Q: The target is the PTS system fructose IIA component from Lentilactobacillus: MISIIVASHGEFAEALIHTSEMIAGKQQNVAAVTLVPSDGIDALESKFKDVFKKLPRNDILILTDLWGGSPFNAASKFVAEDPAHNALIAGVNLPLLLEAYMIKDQSLSKVVDHLTNVAASSIKQFELPDQSDGEDDLL

The starting nanobody, numbered sequentially, is: EVQLVESGGGLVQPGRSLTLSCAASGFLSDFLRIGWYRQAPGKQRELVAAILILGPFYADSVKGRFTISRDNAKNSIYLQMNSLRPEDTALYYCAAPDRGPDSRDYWGQGTQVTVSS

Backbone model:
């Protein structure tokens, strides 16, 4: 069992969790950390610490919006302090968060491996059905 | 209401293959997770393989040997089991224990797979 932190610039993390729960139902052990314009690094790190205290003592997956952004950089410090029990993935979107919910009962390493292996599938260009294959490719 | 019906179990020798099928009477595309679980005598039920939103997920004990697939036109999922071992002997369930918008767990009755020489 893992806990999930979604961290972002602005309200994106909160909105993402809200939207995901409309689809997948209420989730346990999931929390948001948001960066507002007035936050410095110390304030952001304090927000992470507060969320770590509120979550159970599970292994933690941190999902951030942008690679190299302030939420990512703050989260990376917590991973570096305990890399056996914390992990960090940047570039979260709604399908990736939903995927993580479905395997929260797995080990942190298994969740991270799966998410990184399927992440490219979360963004797809719509293509018109090929006439030779059309019967099975449409819903 | 969704019903899940498994088929394809049986007795096979080690190293052989079987294909399990699960026919659904409802909307497979509405489930965030659907897949196969198994229970051996005296053991807890365990996940074998599931179709998630972005791709399939496999237990370590079956990765590389089993393949899960979905056919939306037939409203069915399949488990191709290759290189079967005696420890794969179990009652196999098709299941959608995802508690999405309707908050219901769906389980089939199970199909027995026995691997012995």
């Amino acid at each position: 069992m893992i806990s999930i932190i979604v961290a972002s610039h602005g309200e994106f993390a909160e909105a993402l969790i809200h939207t995901s729960e409309m689809i997948a139902g209420k989730q346990q052990n999931v929390a948001a950390v948001t960066l507002v314009p007035s936050d410095g690094i110390d304030a952001l790190e304090s927000k992470f610490k507060d969320v770590f205290k509120k979550l159970p003592r599970n292994d933690i997956l941190i999902l951030t919006d942008l690679w190299g952004g302030s939420p990512f950089n703050a989260a990376s410090k917590f991973v570096a302090e305990d890399p056996a029990h914390n992990a960090l993935i940047a570039g979260v979107n709604l399908p990736l968060l939903l995927e993580a919910y479905m395997i929260k009962d797995q080990s942190l390493s298994k969740v991270v491996d799966h998410l990184t292996n399927v992440a490219a599938s979360s963004i797809k260009q719509f293509e018109l059905p090929d006439q030779s294959d059309g019967e099975d490719d449409l819903l | 209401e969704v019903q899940l019906v498994e088929s394809g179990g049986g007795l096979v020798q080690p190293g052989r293959s079987l294909t399990l099928s699960c026919a659904a009477s409802g909307f497979l595309s509405d489930f965030l997770r659907i897949g196969w679980y198994r229970q051996a005598p005296g053991k807890q039920r365990e996940l074998v393989a599931a179709i998630l939103i972005l791709g399939p997920f496999y237990a370590d004990s079956v990765k590389g040997r089993f393949t899960i697939s979905r056919d939306n036109a037939k409203n069915s999922i399949y488990l191709q089991m290759n290189s079967l071992r005696p420890e794969d002997t179990a009652l196999y369930y098709c299941a959608a224990p995802d508690r999405g918008p309707d908050s219901r767990d769906y389980w089939g009755q199970g199909t027995q797979v026995t691997v012995s020489s």

A: All structures and binding outcomes here are computed predictions, not measurements.

Q: In the first round, which way do the binder changes Leu32→Trp and Gly55→Arg push binding?

A: Sharply downward, in the prediction. In the parent sequence, CDR1's Leu32 rests against target Ile23, Ala24 and Met102, while CDR2's Gly55 grazes target Glu99, His114 and Val118. Larger side chains may not fit, but the variant cannot be placed reliably, and neither change can be blamed alone.

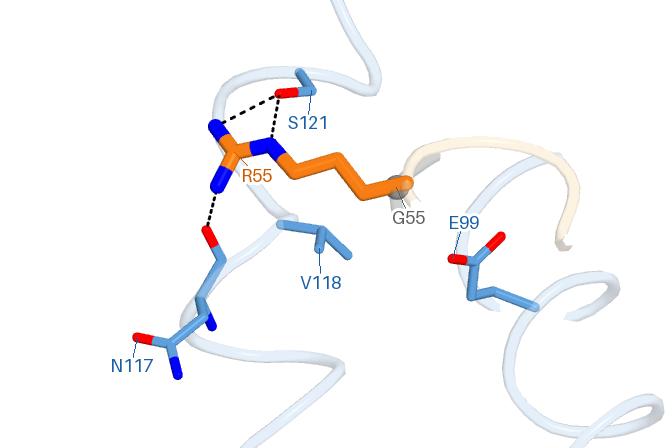
Gly55→Arg, with the old residue gray, the new one orange, and target Glu99, Asn117, Val118 and Ser121 blue. Dashes in these pictures mark polar contacts in a single prediction; some don't hold up in repeat predictions, and the text doesn't count them.

Q: Is Gly55→Tyr alone going to make binding worse?

A: Yes, it is predicted to be far worse, again with no dependable binding arrangement. Position 55 may lack room for a ring, or need glycine's backbone flexibility.

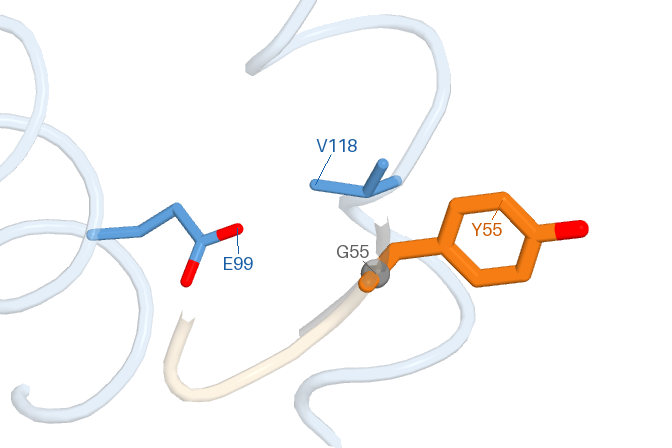
Gly55→Tyr beside target Glu99 and Val118.

Q: How do Phe57→His and Asp98→Met change affinity?

A: They lower predicted affinity greatly. CDR2's Phe57 lies against target Ile103, Gln106 and His114, whereas CDR3's Asp98 has no stable partner. Losing the hydrophobic ring is a plausible cause, but the changes come together and the variant's placement is uncertain.

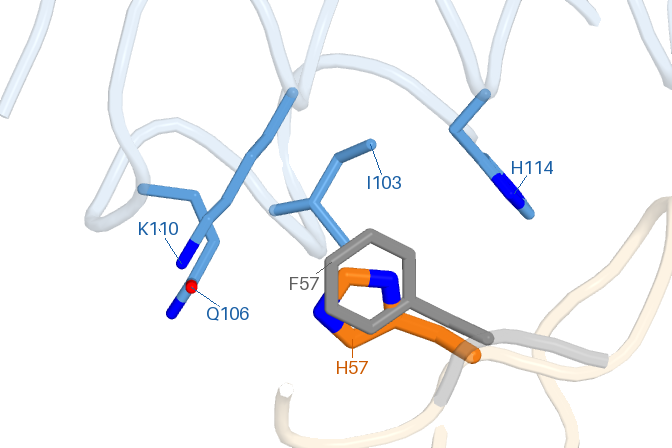
Phe57→His with target Ile103, Gln106, Lys110 and His114.

Q: What is expected of Leu32→Trp with Leu54→Val, relative to the parent sequence?

A: Binding is expected to suffer. Trp32 keeps none of leucine's steady contacts. In CDR2, Leu54 nestles among target Pro95, Leu96, Glu99, Val118, Ser121 and Ser122, and the shorter valine misses Leu96. Either loss could matter, although binder Leu52 and Ile53 gain contact with target Met102.

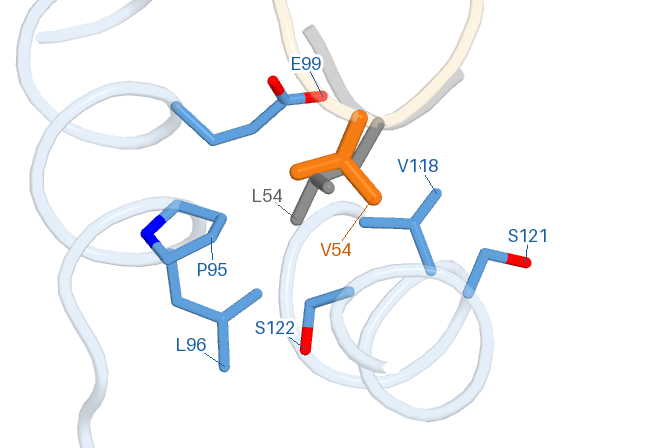
Leu54→Val among target Pro95, Leu96, Glu99, Val118, Ser121 and Ser122.

Q: Do Arg33→Lys and Ile53→Leu weaken or strengthen the grip?

A: They strengthen the modelled grip, and both enter the parent sequence. Lys33 in CDR1 keeps arginine's hydrogen bond to the backbone of target Met102 and also leans against that residue. Leu53 in CDR2 retains contact with target Leu98 and a backbone hydrogen bond to Glu99, while reaching Pro95. Either or both may fit this hydrophobic surface more snugly.

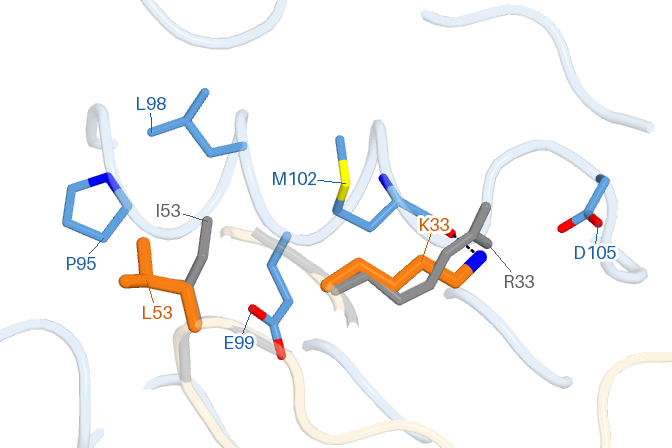
Ile53→Leu and Arg33→Lys with target Pro95, Leu98, Glu99, Met102 and Asp105.

Q: In which direction do Leu54→Val and Phe57→Tyr push binding?

A: Downward, as computed, so neither is kept. Valine again misses target Leu96. Tyr57 adds a hydrogen bond to target Gln106 but loses touch with Lys110, whose salt bridge to binder Asp60 also disappears. The recurring valine is a suspect, though this round doesn't isolate it.

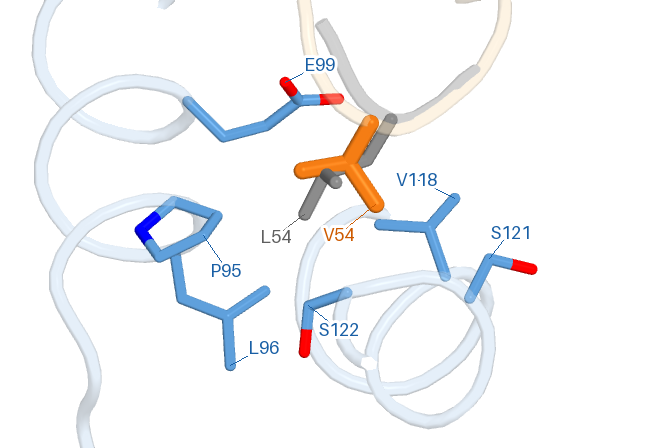
Leu54→Val with target Pro95, Leu96, Glu99, Val118, Ser121 and Ser122.

Q: Is the Pro97→Val variant going to bind worse?

A: No, it is predicted to bind better and becomes the parent sequence. Proline has no lasting contact, whereas valine meets target Met102. Further along CDR3, Gly100 gains backbone-to-backbone hydrogen bonds with target Ile23 and Gly25, and binder Ser103 settles against target Ala24. Removing proline's constraint may let the loop approach the target.

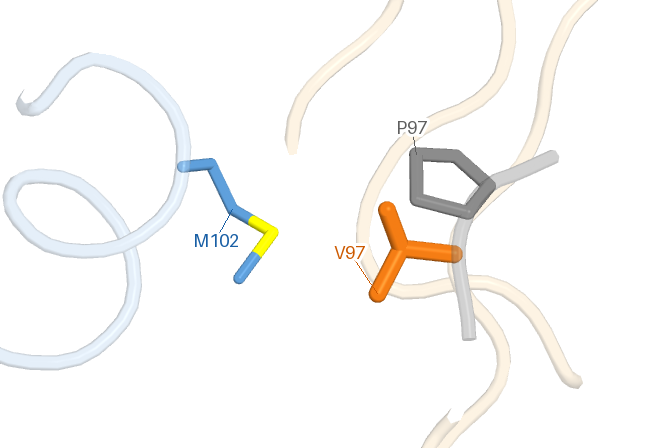
Pro97→Val beside target Met102.

Q: How does Asp98→Ser change affinity?

A: It raises expected affinity and is carried forward. Both side chains only brush target Ile23, so the contacts don't explain the gain. Removing a negative charge near that hydrophobic residue might help.

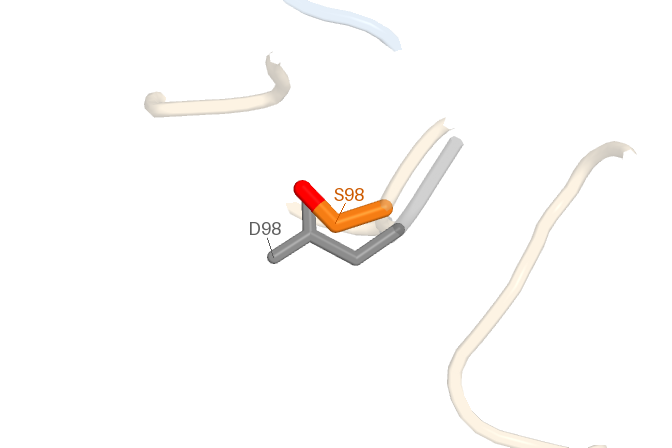
Asp98→Ser, with no target residue close enough to draw.

Q: What is the expected outcome of Leu54→Gln against this parent sequence?

A: Predicted binding is impaired. Glutamine adds hydrogen bonds to target Ser121 and the Ser122 backbone but loses Leu96, and binder Leu53 parts from target Pro95. The new bonds apparently cannot repay the lost hydrophobic contact and the cost of taking an amide out of water.

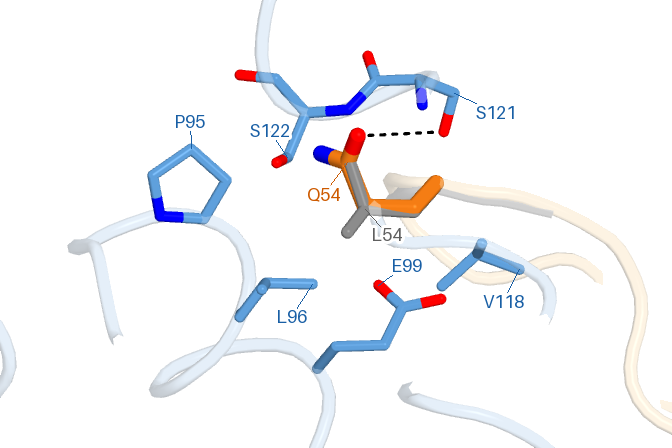
Leu54→Gln among target Pro95, Leu96, Glu99, Val118, Ser121 and Ser122.

Q: Do Phe31→Ala and Phe57→Tyr weaken or strengthen the grip?

A: Neither; the modelled grip is essentially unchanged, and the parent sequence stays. CDR1's position 31 has no steady partner with either residue. Tyr57 preserves the ring's contacts with target Ile103, Gln106 and His114, adding a hydrogen bond to Gln106.

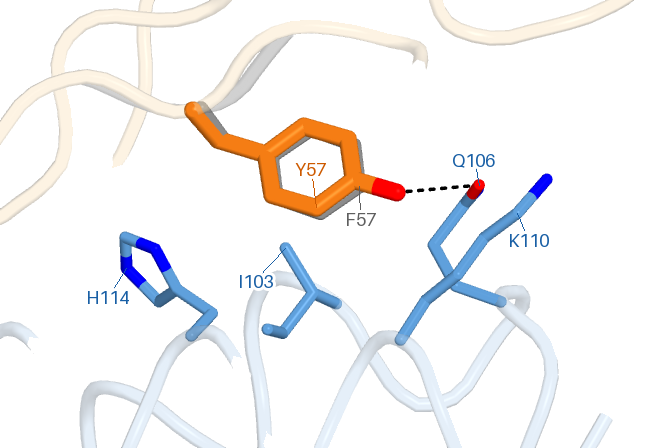
Phe57→Tyr with target Ile103, Gln106, Lys110 and His114.

Q: Which way do Ser29→Gly and Phe57→Tyr push binding?

A: Nowhere much; the prediction stays put. Neither serine nor glycine at CDR1's position 29 engages the target consistently, and Tyr57 makes the same extra bond to target Gln106.

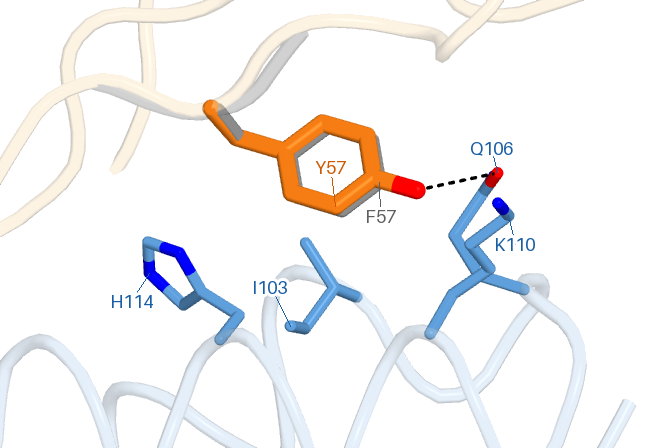
Phe57→Tyr beside target Ile103, Gln106, Lys110 and His114.

Q: Is the Leu54→Tyr variant going to bind worse?

A: Yes, far worse by prediction. Tyrosine keeps most of leucine's neighbours but loses target Leu96. Binder Leu53 again loses target Pro95, while binder Leu52 gains Met102. The ring may be too bulky to sit as leucine does, shifting the loop.

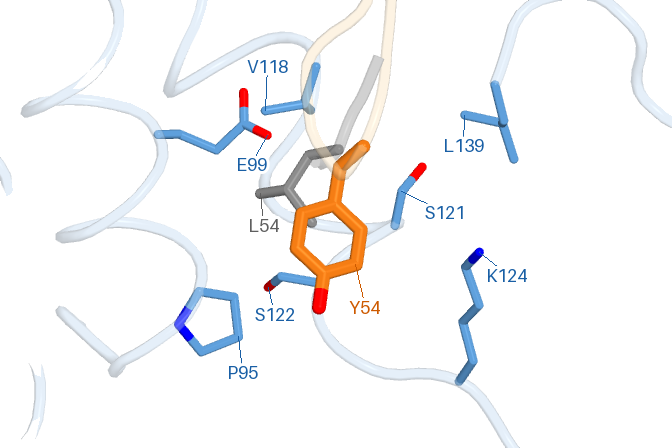
Leu54→Tyr with target Pro95, Glu99, Val118, Ser121, Ser122, Lys124 and Leu139.

Q: How does Phe57→Tyr alone change affinity?

A: It leaves computed affinity about the same, so phenylalanine stays. The ring keeps its partners, and the new hydrogen bond to target Gln106 may merely replace bonds to water.

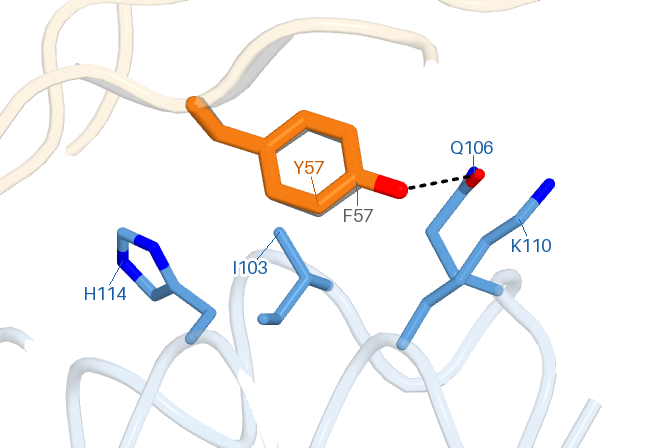
Phe57→Tyr near target Ile103, Gln106, Lys110 and His114.

Q: What is expected of Pro56→Ile with Phe57→Tyr?

A: Predicted binding is comparable to the parent sequence. CDR2's position 56 only skims target His114 with either side chain, and tyrosine's bond to target Gln106 again brings no evident benefit.

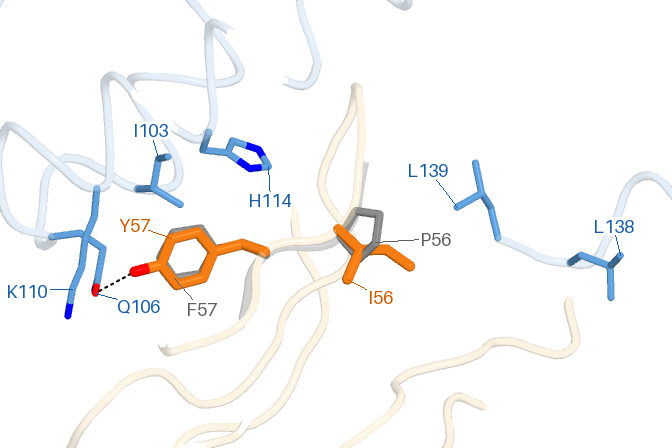
Phe57→Tyr and Pro56→Ile with target Ile103, Gln106, Lys110, His114, Leu138 and Leu139.

Q: Do Lys33→Ile and Leu52→Tyr weaken or strengthen the grip?

A: They greatly weaken the modelled grip. Ile33 still touches target Met102 but loses the hydrogen bond to its backbone. Tyr52 bonds to that backbone instead, adding target Met102 and Ile103 to leucine's partners, Glu99 and His114. Meanwhile, binder Val97 loses target Met102, and framework Leu47 loses target Gln106. Crowding by tyrosine, the missing lysine or both could be responsible.

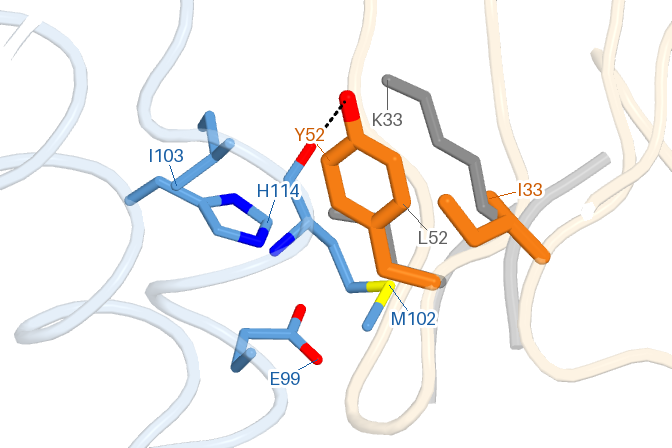
Leu52→Tyr and Lys33→Ile with target Glu99, Met102, Ile103 and His114.

Q: In which direction do Leu52→Val and Ser103→Asp push binding?

A: Downward, as predicted. Val52 trades target His114 for Met102, and binder Leu53 loses target Pro95. In CDR3, Asp103 hardly reaches target Ala24, where serine sits closely. The shorter side chain at 52 and the new charge at 103 are both possible causes.

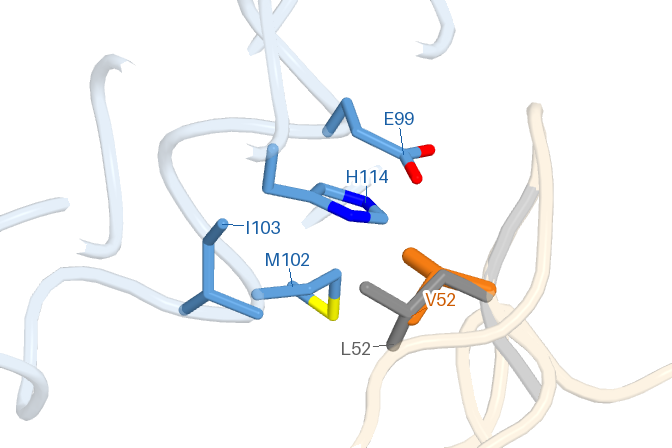
Leu52→Val with target Glu99, Met102, Ile103 and His114.

Q: Is Pro56→Ile alone going to make binding worse?

A: No, it is expected to bind about equally, and is not kept. Both residues make only glancing contact with target His114, suggesting this side chain contributes little.

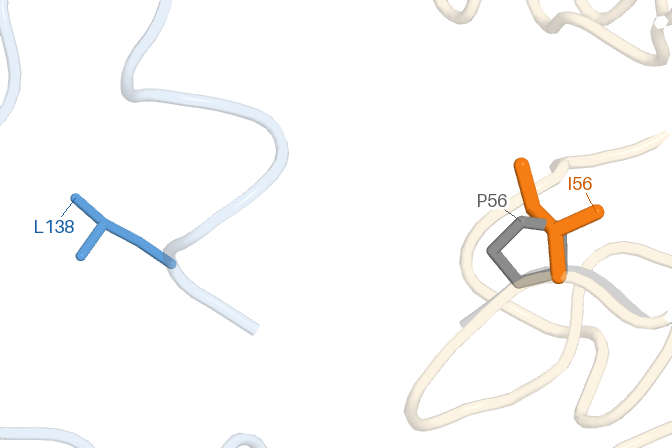
Pro56→Ile beside target Leu138.

Q: Which design is best overall?

A: The one carrying Arg33→Lys, Ile53→Leu, Pro97→Val and Asp98→Ser, which has a confidently modelled interface and is predicted to bind far better than the start: EVQLVESGGGLVQPGRSLTLSCAASGFLSDFLKIGWYRQAPGKQRELVAAILLLGPFYADSVKGRFTISRDNAKNSIYLQMNSLRPEDTALYYCAAVSRGPDSRDYWGQGTQVTVSS

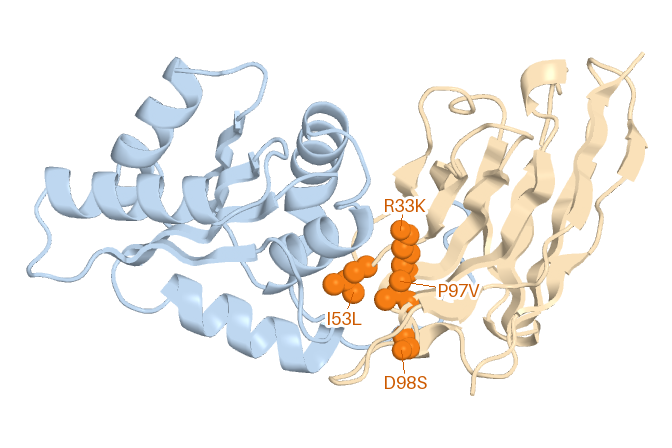
The final complex, with the target pale blue, the binder pale orange and the side chains that differ from the start as orange spheres.

Q: What does this target want from a binder?

A: The predictions favor closely fitted hydrophobic side chains in CDR2. Leu52 meets target Glu99 and His114, Leu53 covers target Pro95 and Leu98, and Leu54 reaches target Leu96, which valine, glutamine and tyrosine all miss. The backbones of binder residues 53 and 54 hydrogen-bond to target Glu99. Position 57 takes phenylalanine or tyrosine against target Ile103, Gln106 and His114.

Around target Met102, they favor the binder's aliphatic Leu32 and Val97, with Lys33 donating a hydrogen bond. CDR3 fares better with serine than aspartate at 98, and its Gly100 backbone pairs with target Ile23 and Gly25. Framework Tyr37, Leu47 and Asp60 meet target Asp105, Gln106 and Lys110, respectively.

Binder positions 29, 31 and 56 appear tolerant. The predictions argue against bulk at Gly55 and against trading Leu54's fit for hydrogen bonds. Trp32, Ile33, Tyr52, Val52, His57, Met98 and Asp103 in the binder deserve caution too, though each appears only alongside another change.